# Editing a helical minibinder against acylphosphatase

The surface this 80-residue minibinder covered on a bacterial acylphosphatase took in a glycine-rich loop, the helix after it, nearby strands and a stretch near the C-terminus. All structures and binding outcomes here were computed, not measured.

Target sequence: MPVASRRIVVSGFVQGVGFRAFVLREAQRLGVRGRVWNRPDGRVEAILEHEDAETLAALIQRIEAGPGRVDSVQVSEGAEHGFSDFQITTPQGQV

Starting binder: DDDEDEYRLYIAMDLVLDAYEDLQEAAQDGGGDEETIRRARRRFRKYFRKFRREFRRFRRRNGVHDLSFFLRFERLFRNA

Modelled complex:
């Protein structure tokens, strides 16, 4: 089955405020798979996968209302990775 | 509510991860500024202690929950 994939980069006051935990919760609620992580430049980046592109759009809309202050969300088409769950990614391992 | 309890714990984890990432940046990019590194390490240890308190609370309230993710996380950062 083909899956839609999106790569997003979130700008604003979004690190140190529980933003990745928020994205994880909303992704789980919508059945979206993927990964989310902090960038060194202060932004948050994620890869989002789901069979229904409208579900990805709904998740992105919820992310725009996330904790801290979201200034912008840059969205692009992603490559399919085939994730089976949603996790926060770190250099020490997935969580 | 199991969902809200788990979310509370994931927030605690997010803050530990954020503090650890800041500590690594201070050690790497700060060029050996000892005070900056010490402040970052103190912040990391503070959040890790908070995570462990939240995890103990979660375990007491949610006794049948699969704990493998949180146990692995605790082991990864115990000696950082």

Each candidate was made from the best design so far, called the template, and compared with it.

## The first and third binder helices

The first candidate combined E4W and F77S. Binder Glu4 had formed a salt bridge with target Arg25, and Phe77 had rested against target Gln92. Computed against the template, the pair was strongly negative for binding. No reliable bound arrangement emerged, so losing the charge pair could not be separated from losing the aromatic contact.

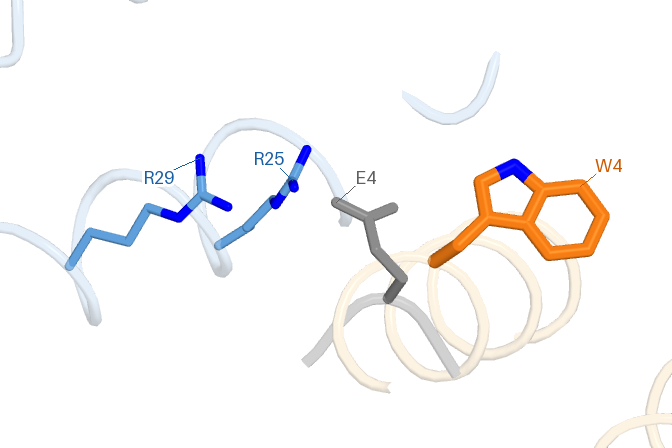
E4W near target Arg25 and Arg29, overlaid on the earlier pose, with the old side chain gray, the new one orange and target residues blue. These views use one predicted model apiece and draw its polar contacts as dashes; the text goes by what most predictions agree on, which may be fewer bonds.

Next came Y10A and E21F. Binder Tyr10 had lain against target Leu24, while Glu21 had paired with target Arg20 and hydrogen-bonded to Asn38. As a result of these edits, predicted affinity fell sharply. The binder adopted another pose, with Ala10 grazing target Arg25 and Phe21 against Ile88. Giving up both a hydrophobic contact and a polar anchor probably destabilized the original arrangement.

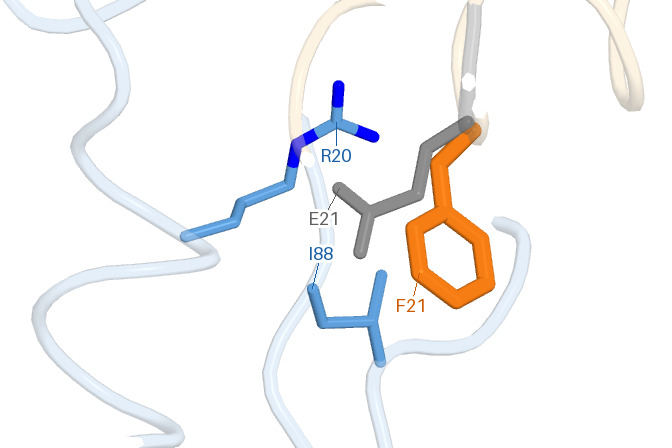
E21F with target Arg20 and Ile88, the old binder overlaid on the new pose.

Y10L was then paired with F73Y, replacing the binder's contacts with target Leu24 and Val95, respectively. For this candidate, the predicted strength of binding grew, and it became the template. Leu10 still met Leu24, and Tyr73 kept Val95 while adding a hydrogen bond to the target's Ile88 backbone. That bond plausibly helped offset lost contacts with target Thr90 and Gln92, though either edit could have contributed.

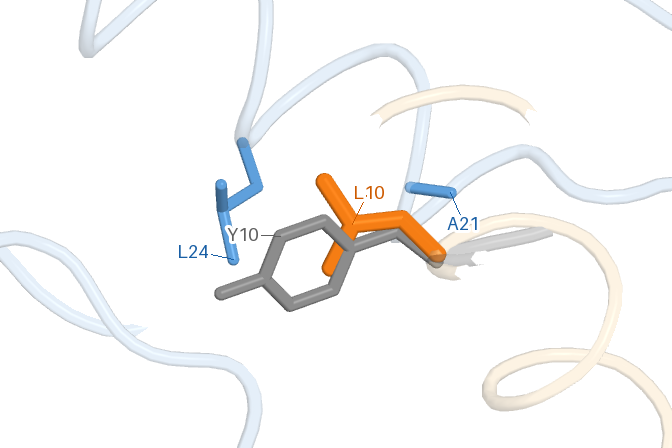
Y10L beside target Ala21 and Leu24.

The following candidate carried E21K, E25I and L76I. Binder Glu21 had held target Arg20 and Asn38, whereas Glu25 and Leu76 had only brushed target Pro40 and Val95. The prediction placed it below the template. Ile76 settled against Val95 and the first helix gained some packing, but Lys21 lost both polar links and binder Leu15 left the glycine-rich loop. A positive charge beside Arg20 was a likely liability.

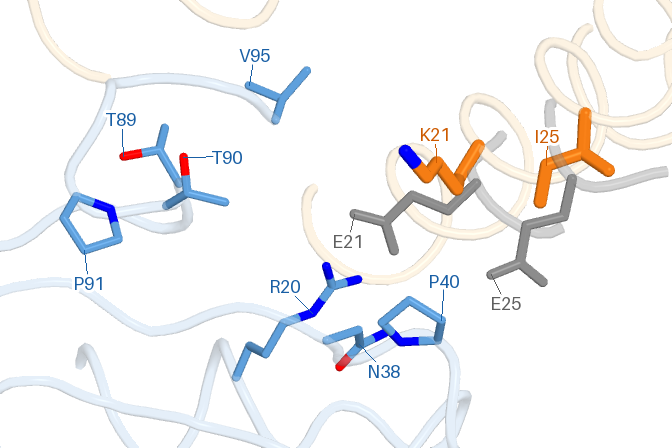
E21K and E25I with target Arg20, Asn38, Pro40, Thr89, Thr90, Pro91 and Val95.

Another candidate combined D18T, E35R and F69Q. Binder Asp18 had hydrogen-bonded to the target's Gly16 backbone and Asn38, Glu35 had no lasting contact, and Phe69 had skimmed target Gln87. The computed verdict was a gain, and all three edits entered the template. Thr18 sat against Gly16 and hydrogen-bonded to Arg20, while Arg35 stayed off the target. Gln69 bonded to the Ile88 backbone and binder Arg72 to Gln87, suggesting that this strand suited polar partners. Binder Leu10 and Met13 also gained packing on target Ala21 and Ile88.

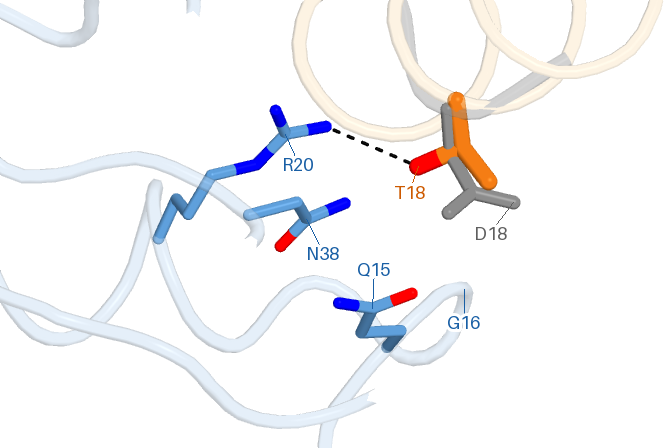
D18T among target Gln15, Gly16, Arg20 and Asn38.

## The polar rim

D3Y and R72M replaced the binder's salt bridge to target Arg29 and its hydrogen bond to Gln87. Introducing them decreased predicted affinity. Tyr3 hardly reached Arg29 and Met72 made no lasting contact, so two polar interactions were apparently lost with little in return.

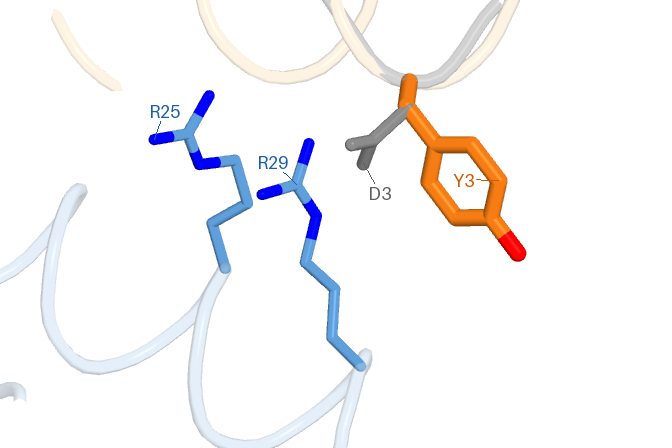
D3Y near target Arg25 and Arg29.

E4D and T18S trimmed two binder side chains: Glu4 had paired with target Arg25, and Thr18 had contacted Gly16 and Arg20. Computed against the template, the result was about flat, and the template stayed. Both smaller residues made only glancing contacts, suggesting that the original interactions were not essential.

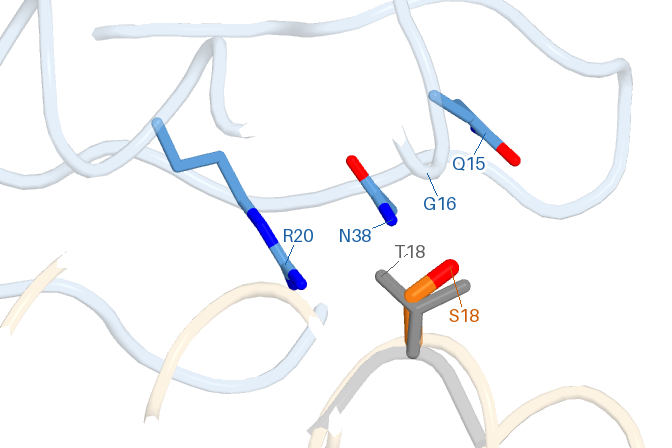
T18S among target Gln15, Gly16, Arg20 and Asn38.

## The target helix and the loop before it

Y7E came with D14L. Binder Tyr7 had covered target Ala21, Phe22 and Arg25. Asp14 had nestled against Gly18, formed a salt bridge with Arg20 and hydrogen-bonded to the backbone of Phe19, Arg20 and Ala21. With these edits, predicted affinity dropped steeply, and no dependable pose was found. Backbone NH groups at the start of a helix welcome a carboxylate, which leucine lacks, though removing the aromatic ring may also have hurt.

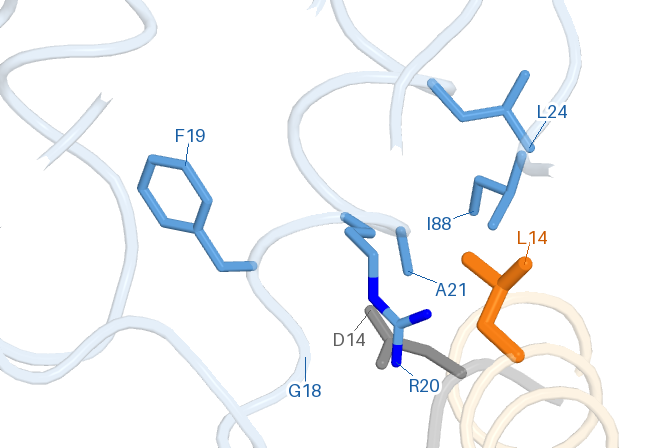
D14L with target Gly18, Phe19, Arg20, Ala21, Leu24 and Ile88.

Y7I and D14I changed the same two binder positions, alongside Y73F at the residue that had touched the target's Ile88 backbone and Val95. For this candidate, modelled binding strength shrank greatly. The pose changed, with Ile14 against target Val17 and neither Ile7 nor Phe73 in steady contact. Hydrophobic packing seemed a poor substitute for the missing hydrogen bonds.

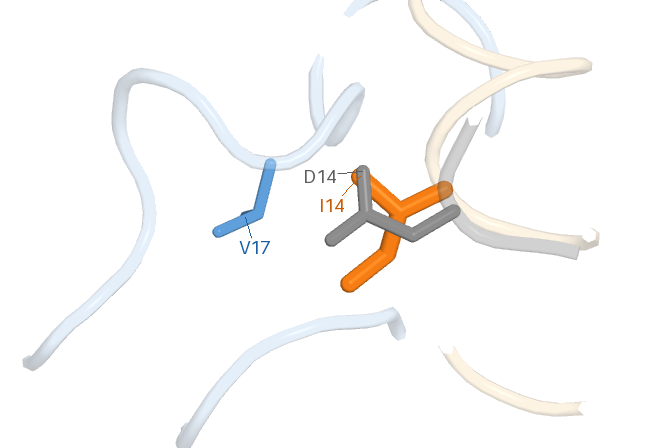
D14I with target Val17, the old binder overlaid on the new pose.

## Positions around the binder's helices

V16A and E54I altered residues in the binder's first and second helices that had no steady contact with the target. The prediction placed this candidate above the template, and both edits were carried forward. Neither new residue engaged the target, so the contacts did not explain the gain. An effect on the binder's own fold was possible.

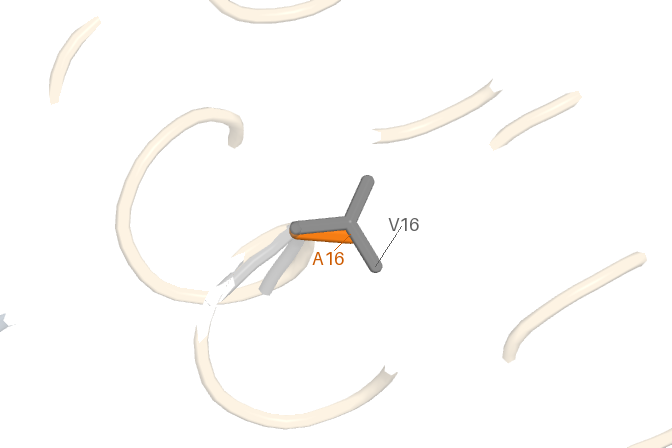
V16A, with no target residue close enough to draw.

D22N and Y47L also changed binder residues without lasting target contacts. The computed verdict was neutral, and the template was retained. Both replacements remained uninvolved in the interface.

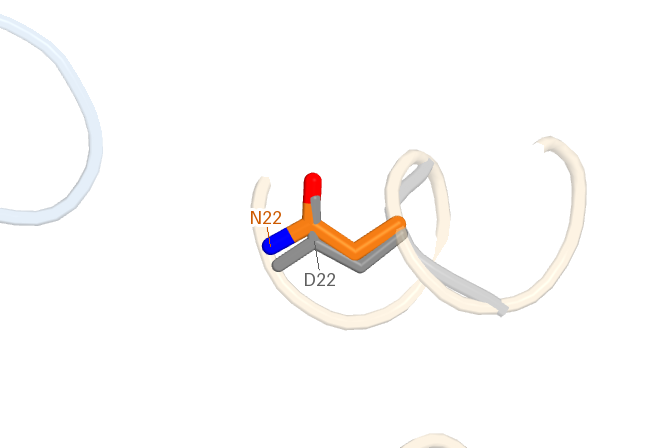
D22N, with no target residue in range.

D1S, S68T and N79A involved the binder's N-terminus and third helix, again at positions making no steady contact. Introducing them left predicted affinity about unchanged. No contacts formed there, and the edits were not kept.

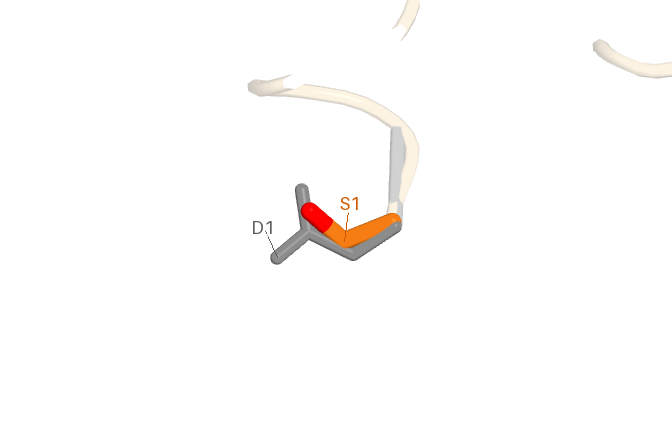
D1S, with no target residue near enough to show.

## The target strand and helix, and their surroundings

E6D was paired with Y73F. Binder Glu6 had grazed target Gln28, and Tyr73 had both leaned on Ile88 and hydrogen-bonded to its backbone. Computed against the template, the pair was negative for binding. Asp6 lost touch, while Phe73 packed against Ile88 and Val95 without the hydrogen bond. The missing hydroxyl was the likelier cause, although it was not tested alone.

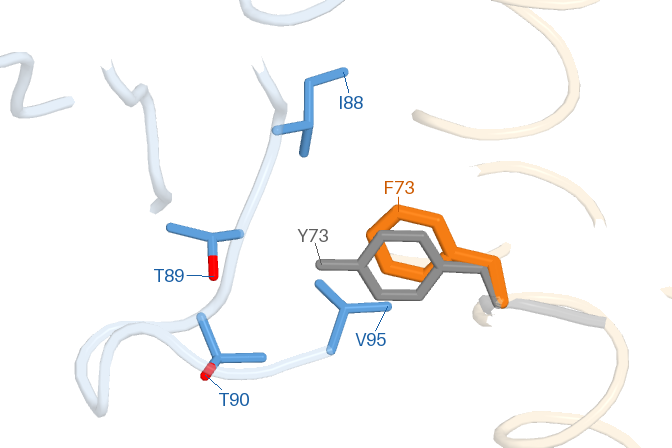
Y73F with target Ile88, Thr89, Thr90 and Val95.

D14E and Q69S followed. Binder Asp14 had gripped the start of the target helix, and Gln69 had contacted Gln87 and the Ile88 backbone. As a result of the edits, predicted affinity decreased greatly. Glu14 kept the Arg20 salt bridge, but its backbone partners became Gly18 and Arg20, without Phe19 or Ala21. Ser69 lost contact, and binder Met13 and Glu21 let go of target Ile88 and Asn38. The longer acid may have fitted poorly, and serine was probably too short.

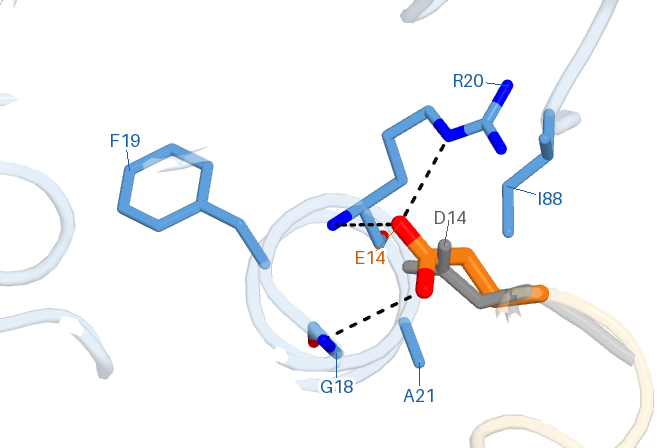
D14E with target Gly18, Phe19, Arg20, Ala21 and Ile88.

Y7W, E21F and Y73F changed the binder residues that had contacted the target helix, Arg20 with Asn38, and Ile88, respectively. For this candidate, the predicted strength of binding shrank sharply. No trustworthy pose emerged. Two polar anchors had been removed, so tryptophan could not be judged separately.

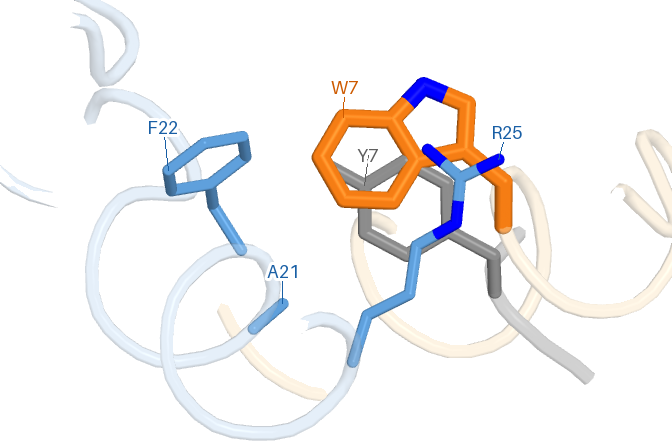
Y7W with target Ala21, Phe22 and Arg25.

E25R and H65R placed arginines at binder positions with no steady target contact. The prediction put this candidate about level with the template, which was kept. Neither arginine engaged the target, probably explaining the indifference.

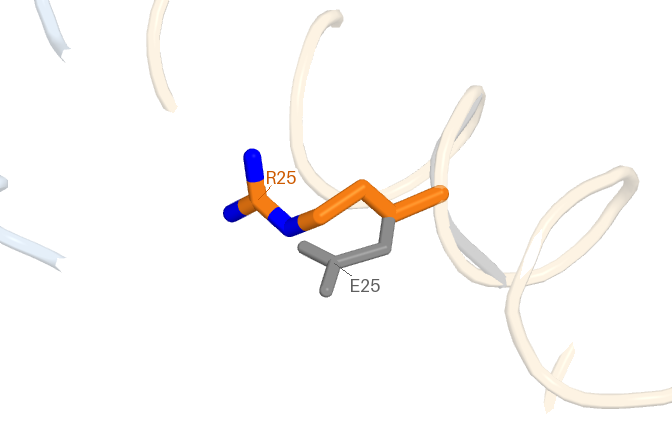
E25R, with no target residue close enough to draw.

## What this target wants from a binder

The best design carried Y10L, V16A, D18T, E35R, E54I, F69Q and F73Y. It was predicted to bind far better than the start, with a confidently modelled interface.

Final binder: DDDEDEYRLLIAMDLALTAYEDLQEAAQDGGGDERTIRRARRRFRKYFRKFRRIFRRFRRRNGVHDLSQFLRYERLFRNA

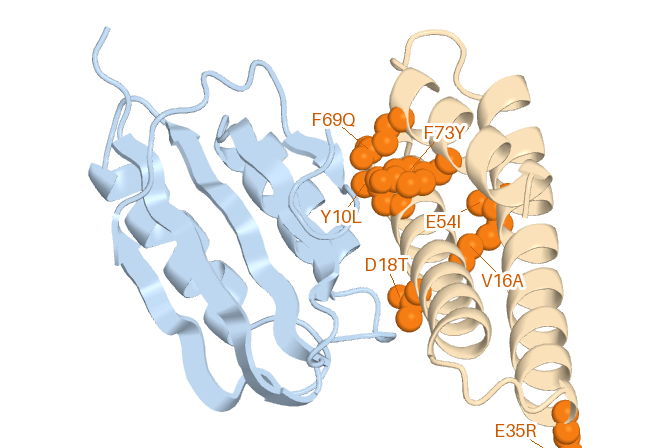
The final complex, with the target pale blue, the binder pale orange and side chains differing from the start as orange spheres.

Because edits came in groups, the lessons for single positions remained inferences. The predictions favored a short acid, binder Asp14, at the start of the target helix, and Glu21 linking target Arg20 and Asn38. Around them, they favored binder Tyr7 over target Ala21, Phe22 and Arg25, and hydrophobic Leu10, Ile11, Met13 and Leu15 against the helix, Ile88 and the loop. A small hydroxyl-bearing residue suited position 18. Along target Gln87 and Ile88, they favored side chains long enough to donate hydrogen bonds: binder Gln69, Arg72 and Tyr73.

The changes to avoid, by these predictions, were hydrophobic or longer residues at binder position 14, an aromatic or positive residue at 21, replacing Tyr7, and stripping the polar groups that faced the target strand.